User: The nanobody covers a patch of helices and loops on an archaeal protein with a ribosomal protein eL8/eL30/eS12/Gadd45 domain.

Target: MEAKTETVAKIKKLIEDEKIVLGTNVTLKELKKGNLSKVYLSSNVPASVKEDIEHYAKIADVEVVVTQLTNEDFGVICKKSFLISVSGQKK

Starting nanobody: QVQLVESGGGLVQAGASLRLSCAASGSVSNSVYSAFGWYRQAPGKQRELVAAIGAGNGDTNYADSVKGRFTISRDRAKNMVYLQMNSLKPEDTAVYYCNFRSFATGEKVNSWGQGTQVTVSS

Predicted complex (target, then binder):
């Protein structure tokens, strides 16, 4: 697992650079299209969601990082008031 | 550090209203990377998010079970966060906790209050 401080900084930079997609459905869509270089998962991501992400990430040869951040933490970091379990780094 | 103290809980009848207050003190950040939340925990259940408000942008979010009945608000000058709870149901019975999370600096801040009991009788 990536260290929490480094993960937060990377996500903030991705937000500033507009290089991030937020949410499970959007991330799966972009992953299937080959548009992502990395996927971040919250520590409390549902198991079925994790399995789906890992399946398509393996096909696309995309790294999946399971973070120490809860979906609440991700929401706050992404400047959203809603919960975020999955996010994707754009190529 | 951030300290949070909740108040306003009590025993009420179904259909009644309550207003919870959370007094925040210490190094409260108003960054867009900071938020307040109200959580609740009923006996034998996991703590769940009820409502959240962004400290910098004021954006709000609510659990589906409370939408239209509960309103989160903040008085920034007084460092108060409120939860107006209308049309209370027995299912709303829980200990309610105020939370502050911040990623404004390099390290996470995650502060919790002691909780206030809300009991809704049928």
């Amino acid at each position: 697992m990536e260290a929490k401080t480094e993960t937060v900084a990377k996500i903030k930079k991705l937000i500033e650079d507009e290089k991030i997609v937020l949410g499970t459905n959007v991330t799966l869509k972009e992953l299937k299209k080959g548009n992502l270089s990395k996927v971040y998962l919250s520590s409390n991501v549902p198991a079925s969601v994790k399995e789906d992400i890992e399946h398509y990430a393996k096909i696309a040869d995309v790294e999946v990082v399971v973070t120490q951040l809860t979906n609440e933490d991700f929401g706050v970091i992404c400047k959203k008031s809603f919960l975020i379990s999955v996010s994707g780094q754009k190529k | 550090q951030v300290q949070l103290v909740e108040s306003g809980g009590g025993l009420v009848q179904a259909g009644a209203s309550l207003r919870l207050s959370c007094a925040a003190s210490g190094s409260v950040s108003n960054s867009v990377y900071s938020a307040f939340g109200w959580y609740r925990q009923a006996p034998g259940k996991q703590r769940e998010l009820v409502a959240a408000i962004g400290a910098g942008n004021g954006d709000t979010n609510y659990a589906d079970s409370v939408k239209g009945r509960f309103t989160i608000s903040r008085d920034r000058a007084k460092n108060m966060v409120y939860l107006q709870m209308n049309s209370l149901k027995p299912e709303d019975t829980a200990v309610y906790y105020c939370n502050f999370r911040s990623f404004a600096t390099g390290e996470k801040v995650n502060s919790w209050g002691q909780g206030t009991q809300v009991t809704v009788s049928s």

What does that patch offer?

Reply: The target's helices present hydrophobic Val8, Val76 and Ile77 among charged Lys12, Glu72 and Asp73, while a loop supplies Lys79 through Leu83. Numbering is sequential along each chain, without an antibody scheme. All structures and outcomes here come from computation rather than measurement.

Each candidate is compared with the template, the best design so far, which stays unless a candidate beats it.

User: What does N61Y do in CDR2?

Reply: It is computed to be neutral. Tyrosine keeps asparagine's contact with the target's Phe82 but loses its backbone hydrogen bond to the target's Ser81, so that bond seems dispensable.

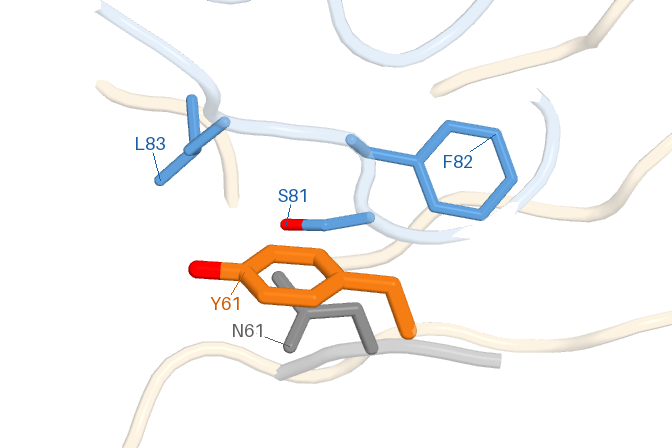
N61Y near target Ser81, Phe82 and Leu83, with the old side chain gray, the new one orange and target residues blue. These views use one predicted model apiece and draw its polar contacts as dashes; only those that persist from model to model count as bonds in the text.

User: And Y33D with K108D?

Reply: The pair is computed to be strongly unfavorable, with no reliable binding geometry. In the template, CDR1's Tyr33 lies against the target's Lys12, Ile77 and Lys79, and CDR3's Lys108 forms a salt bridge with target Asp73. Losing the ring or facing acid with acid could each hurt.

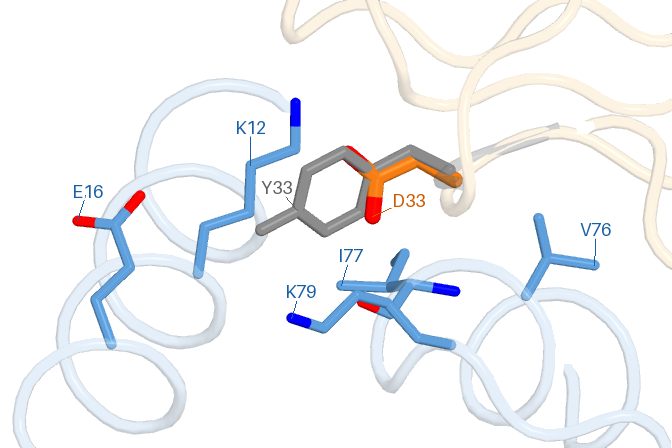
Y33D overlaid on the template's pose, near target Lys12, Ile77 and Lys79.

User: What about A52V in CDR2?

Reply: This mutation is computed to be neutral. Valine rests against the target's Ser81, which alanine only grazes, but the binder's Asn61 loses contact with target Phe82, perhaps offsetting the gain.

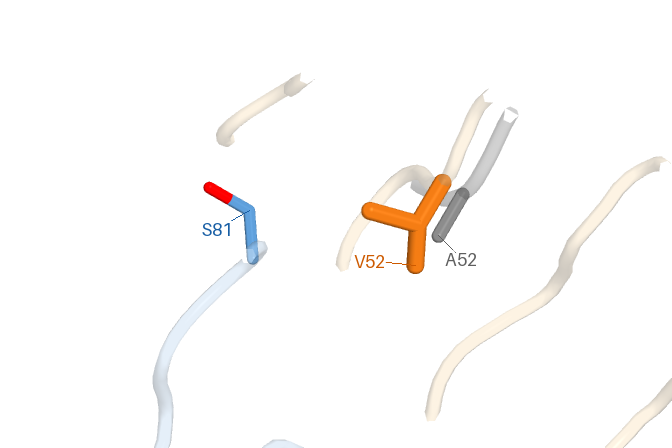
A52V beside target Ser81.

User: How do V32I and R101D fare?

Reply: Together they are computed to be strongly unfavorable, and the placement becomes uncertain. CDR1's Val32 normally touches target Lys79, while CDR3's Arg101 meets target Glu72 and Val76 and pairs with Asp73. Reversing the charge beside those acids is the likelier cause, though it is not isolated.

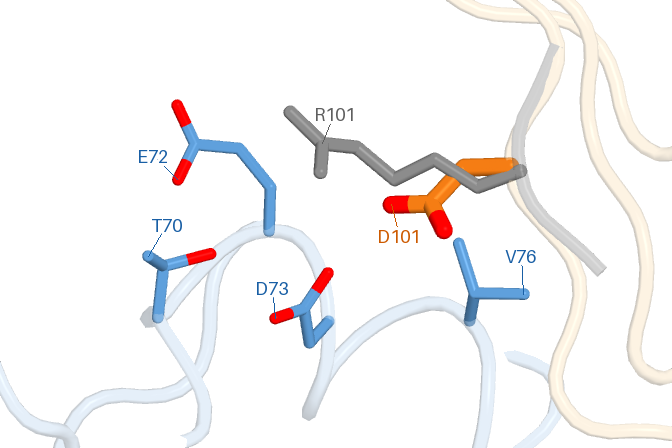
R101D overlaid on the template's pose, near target Glu72, Asp73 and Val76.

User: What about F103H in CDR3?

Reply: It is computed to be unfavorable, leaving the docking in doubt. Phenylalanine nestles among the target's Val8, Asp73, Val76 and Ile77, with its backbone hydrogen-bonded to Lys12. A smaller, more polar ring probably suits this largely hydrophobic spot less well.

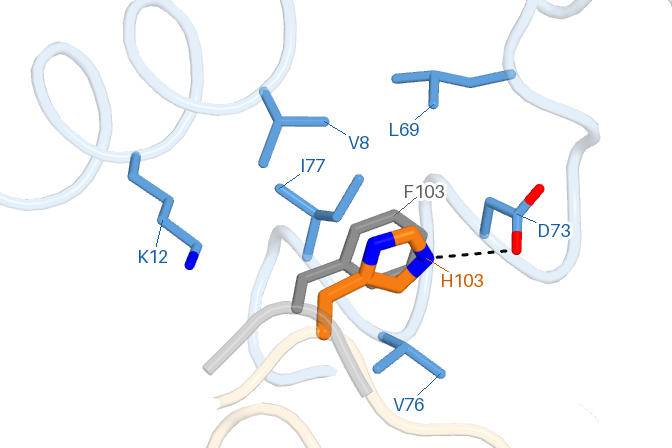
F103H among target Val8, Asp73, Val76 and Ile77.

User: And N61D with G106N?

Reply: This candidate is computed to be favorable and becomes the template. In CDR3, glycine only brushes the target's Thr5, whereas asparagine reaches Val8, Ala9 and Lys12 and hydrogen-bonds to that lysine. The binder's Ala104 backbone also bonds to target Lys12, and its Glu107 meets target Thr5.

The new Asp61 keeps target Phe82, but both it and the binder's Thr60 lose hydrogen bonds to target Ser81. The wider helix coverage may explain the gain, though neither mutation is isolated.

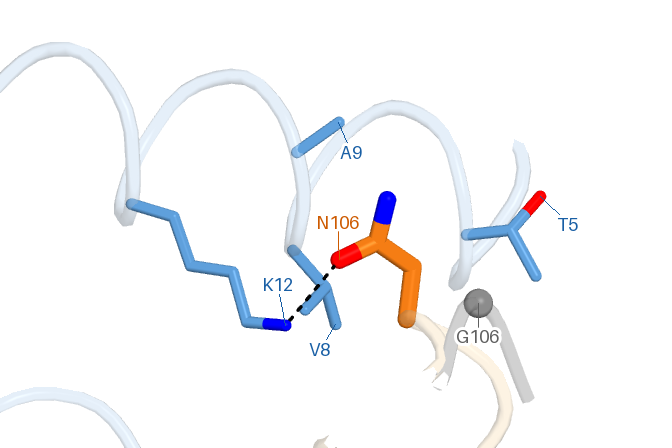
G106N near target Thr5, Val8, Ala9 and Lys12.

User: What do N30D, A35S and G54M do?

Reply: The trio is computed to be favorable, and all three enter the template. In CDR2, methionine lies along the target's Lys79, Lys80 and Ser81, where glycine makes no lasting contact, and the binder's Thr60 regains its backbone bond to Ser81. In CDR1, position 30 stays off the target and position 35 still touches target Val76. Methionine covering the lysines' hydrocarbon stems is a plausible but unproven explanation.

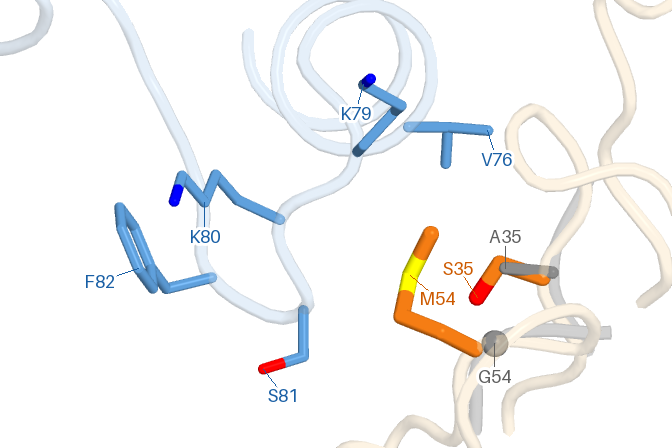
G54M and A35S with target Val76, Lys79, Lys80 and Ser81.

User: And S34Y with S35A in CDR1?

Reply: They are computed to be strongly unfavorable, with no dependable arrangement of the complex. The template's Ser34 skims the target's Val76, and its Ser35 rests on it. Earlier templates accommodate Ala35, so crowding by tyrosine is the likelier problem.

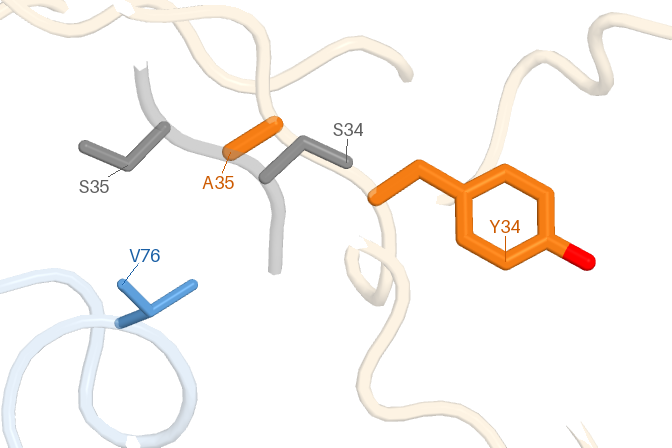
S35A and S34Y beside target Val76.

User: What about V32P with F103L?

Reply: This pair is computed to be strongly unfavorable, and its docking is unresolved. Proline may distort CDR1 where valine meets target Lys79. Leucine may underfill the site of the binder's Phe103, which now includes target Leu69.

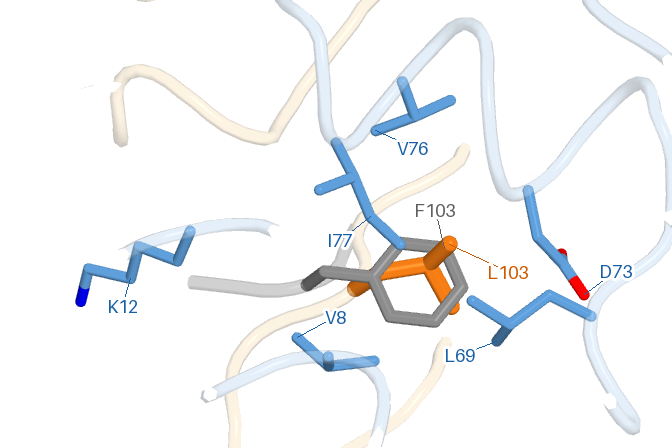
F103L among target Val8, Leu69, Val76 and Ile77.

User: How do Y33F, S35L and R101G fare?

Reply: The combination is computed to be strongly unfavorable, without a trustworthy placement. It removes the binder's Tyr33 hydroxyl, adds bulk beside target Val76, and deletes an arginine now bridging target Glu72 and Asp73. Any of these could contribute.

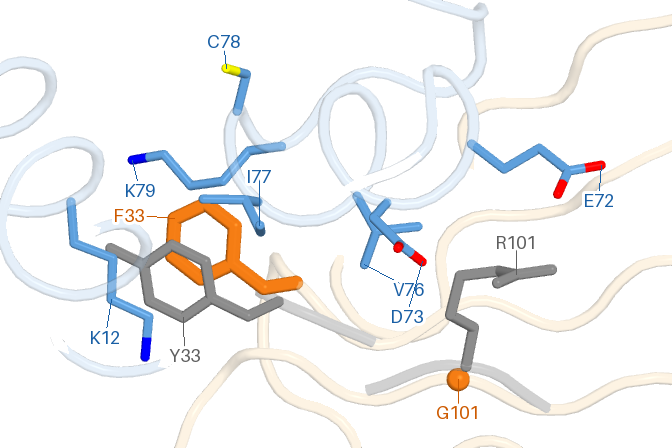
Y33F and R101G overlaid on the template's pose, near target Lys12, Glu72, Asp73 and Ile77.

User: And Y33R with K108Y?

Reply: These mutations are computed to be strongly unfavorable, leaving the binding geometry unclear. Arginine would put positive charge where tyrosine meets the target's Lys12 and Lys79, and Tyr108 cannot keep the binder's salt bridge to target Asp73.

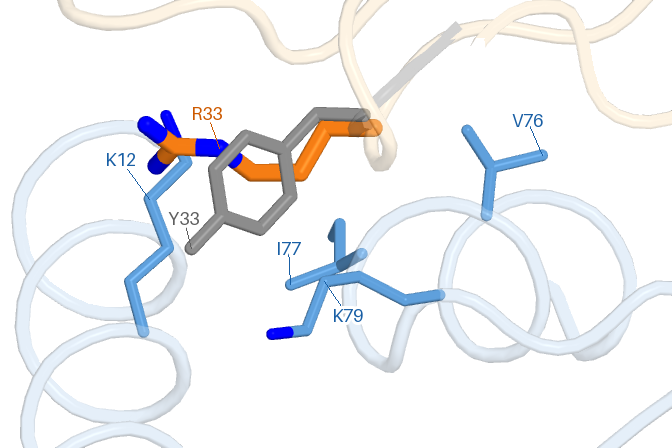
Y33R overlaid on the template's pose, near target Lys12, Ile77 and Lys79.

User: What does N57S do in CDR2?

Reply: It is computed to be neutral, which fits a position where neither side chain consistently reaches the target.

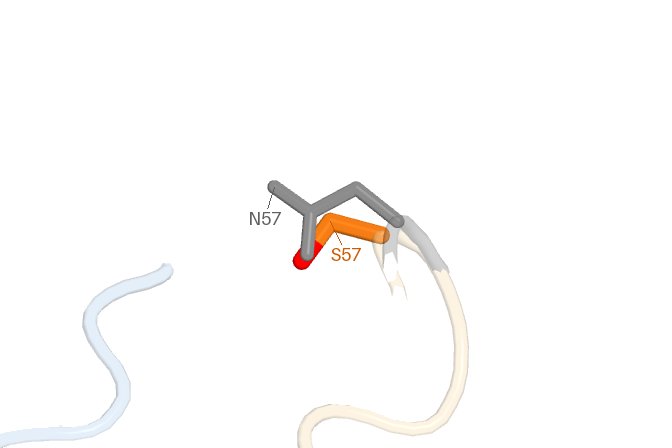
N57S, with no target residue close enough to draw.

User: What about M54T with N106P?

Reply: The candidate is computed to be strongly unfavorable. Threonine loses methionine's hold on the target's Lys79 to Ser81 stretch. Proline merely grazes target Thr5, giving up asparagine's contacts and hydrogen bond to target Lys12. The binder's Thr60 and Glu107 also lose contacts, so both flanks appear to loosen.

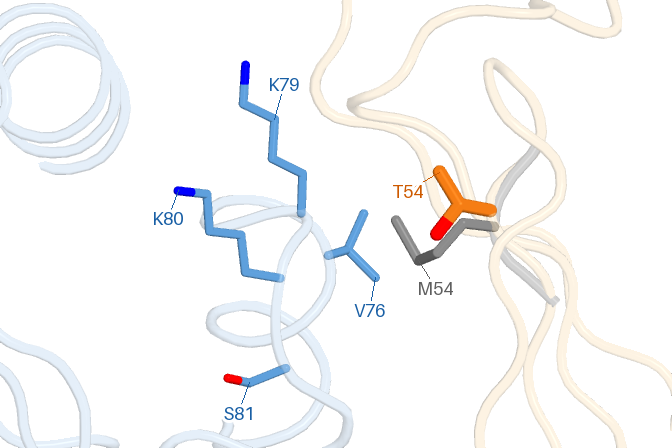
M54T near target Lys79, Lys80 and Ser81.

User: And A52V on the current template?

Reply: Here it is computed to be favorable and is carried forward. Valine again makes fuller contact with target Ser81, while the binder's Ser35 leaves target Val76. This time the binder's position 61 keeps target Phe82, which may explain the difference: a mutation's value can depend on its neighbors.

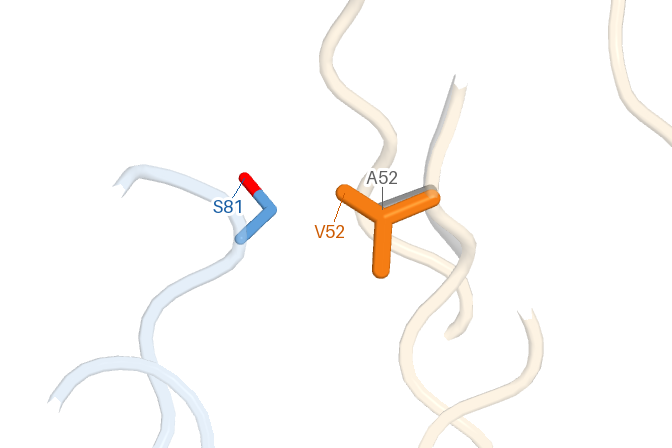
A52V beside target Ser81.

User: What do Y33L, T60G and F103L do?

Reply: They are computed to be strongly unfavorable, and no convincing placement emerges. Both aromatic rings near target Ile77 disappear, and glycine may loosen the CDR2 backbone that bonds to target Ser81.

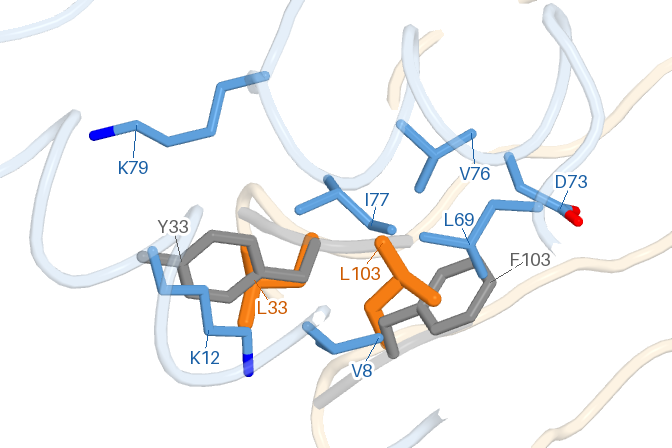
F103L and Y33L overlaid on the template's pose, near target Val8, Lys12, Val76 and Ile77.

User: And Y33N with V52S?

Reply: This pairing is computed to be strongly unfavorable, with the docking uncertain. Smaller polar side chains probably cannot replace tyrosine against target Ile77 and its neighboring lysines, or valine against target Ser81.

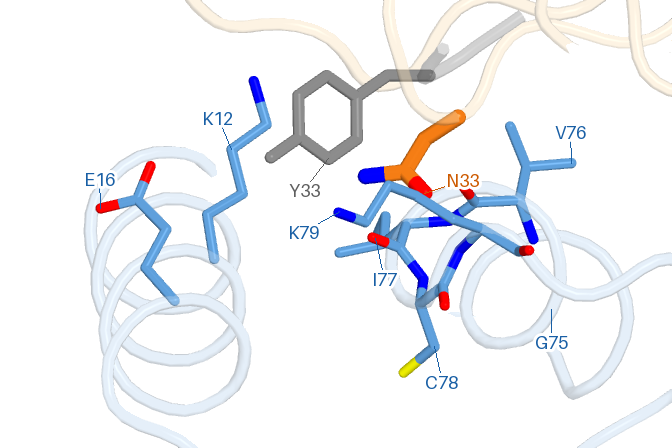
Y33N overlaid on the template's pose, near target Lys12, Ile77 and Lys79.

User: What about D61A with R101P?

Reply: The two are computed to be strongly unfavorable, with no reliable orientation. Alanine shortens a side chain touching target Ser81 and Phe82. Proline removes arginine's salt bridges to target Glu72 and Asp73 and may bend CDR3.

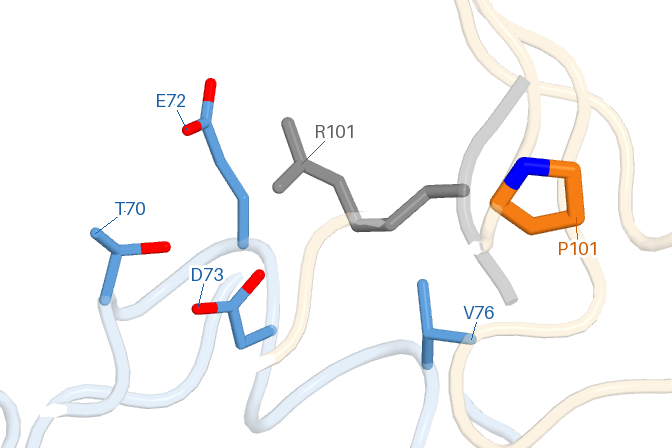
R101P overlaid on the template's pose, near target Glu72, Asp73 and Val76.

User: How do V32Y, D61M and N106F fare?

Reply: The set is computed to be strongly unfavorable. Tyrosine retains target Lys79, and methionine retains target Ser81 and Phe82. Phenylalanine, however, reaches only target Thr5, abandoning Val8, Ala9 and the Lys12 hydrogen bond, while the binder's Glu107 loses target Thr5. That suggests position 106 is the trouble, without isolating it.

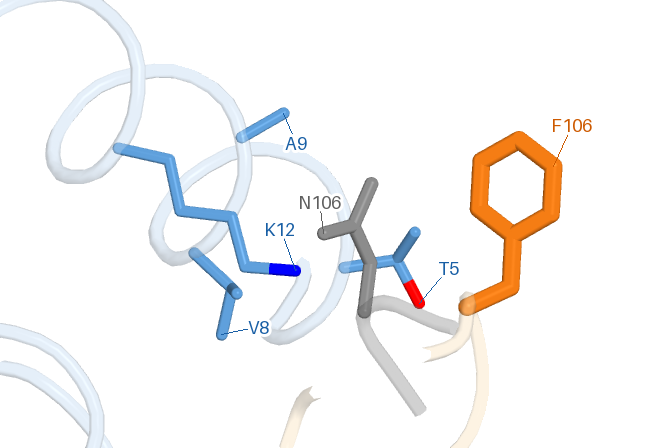
N106F near target Thr5, Val8, Ala9 and Lys12.

User: Which design is best overall, and what does this target want?

Reply: The best carries N30D, A35S, A52V, G54M, N61D and G106N. It is computed to be far more favorable than the start, with a confidently predicted interface.

Final nanobody: QVQLVESGGGLVQAGASLRLSCAASGSVSDSVYSSFGWYRQAPGKQRELVAVIMAGNGDTDYADSVKGRFTISRDRAKNMVYLQMNSLKPEDTAVYYCNFRSFATNEKVNSWGQGTQVTVSS

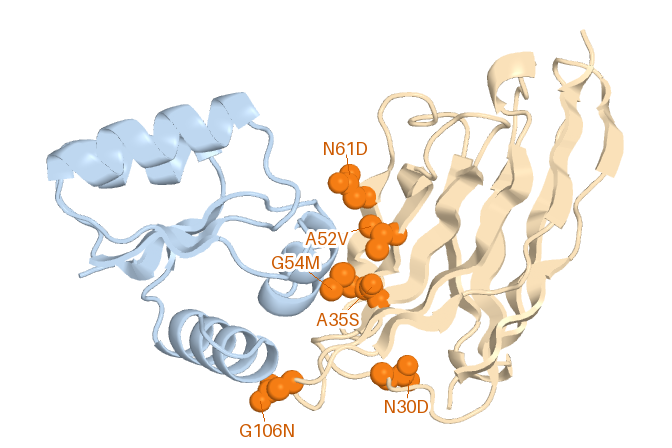
The final complex, with the target pale blue, the binder pale orange and side chains differing from the start as orange spheres.

The predictions favor a hydrophobic aromatic ring at binder position 103, among target Val8, Leu69, Val76 and Ile77, with the binder's Tyr33 alongside. They favor positive side chains at 101 and 108 facing the target's Glu72 and Asp73 patch. On the flanks, they favor asparagine at 106 hydrogen-bonding to target Lys12, and methionine at 54 with valine at 52 against the target's Lys79 to Ser81 stretch.

They disfavor histidine at 103 and, on evidence from combined mutations, replacing Tyr33, removing either positive charge, adding bulk at 34 or 35, and putting proline in the binder's contacting loops.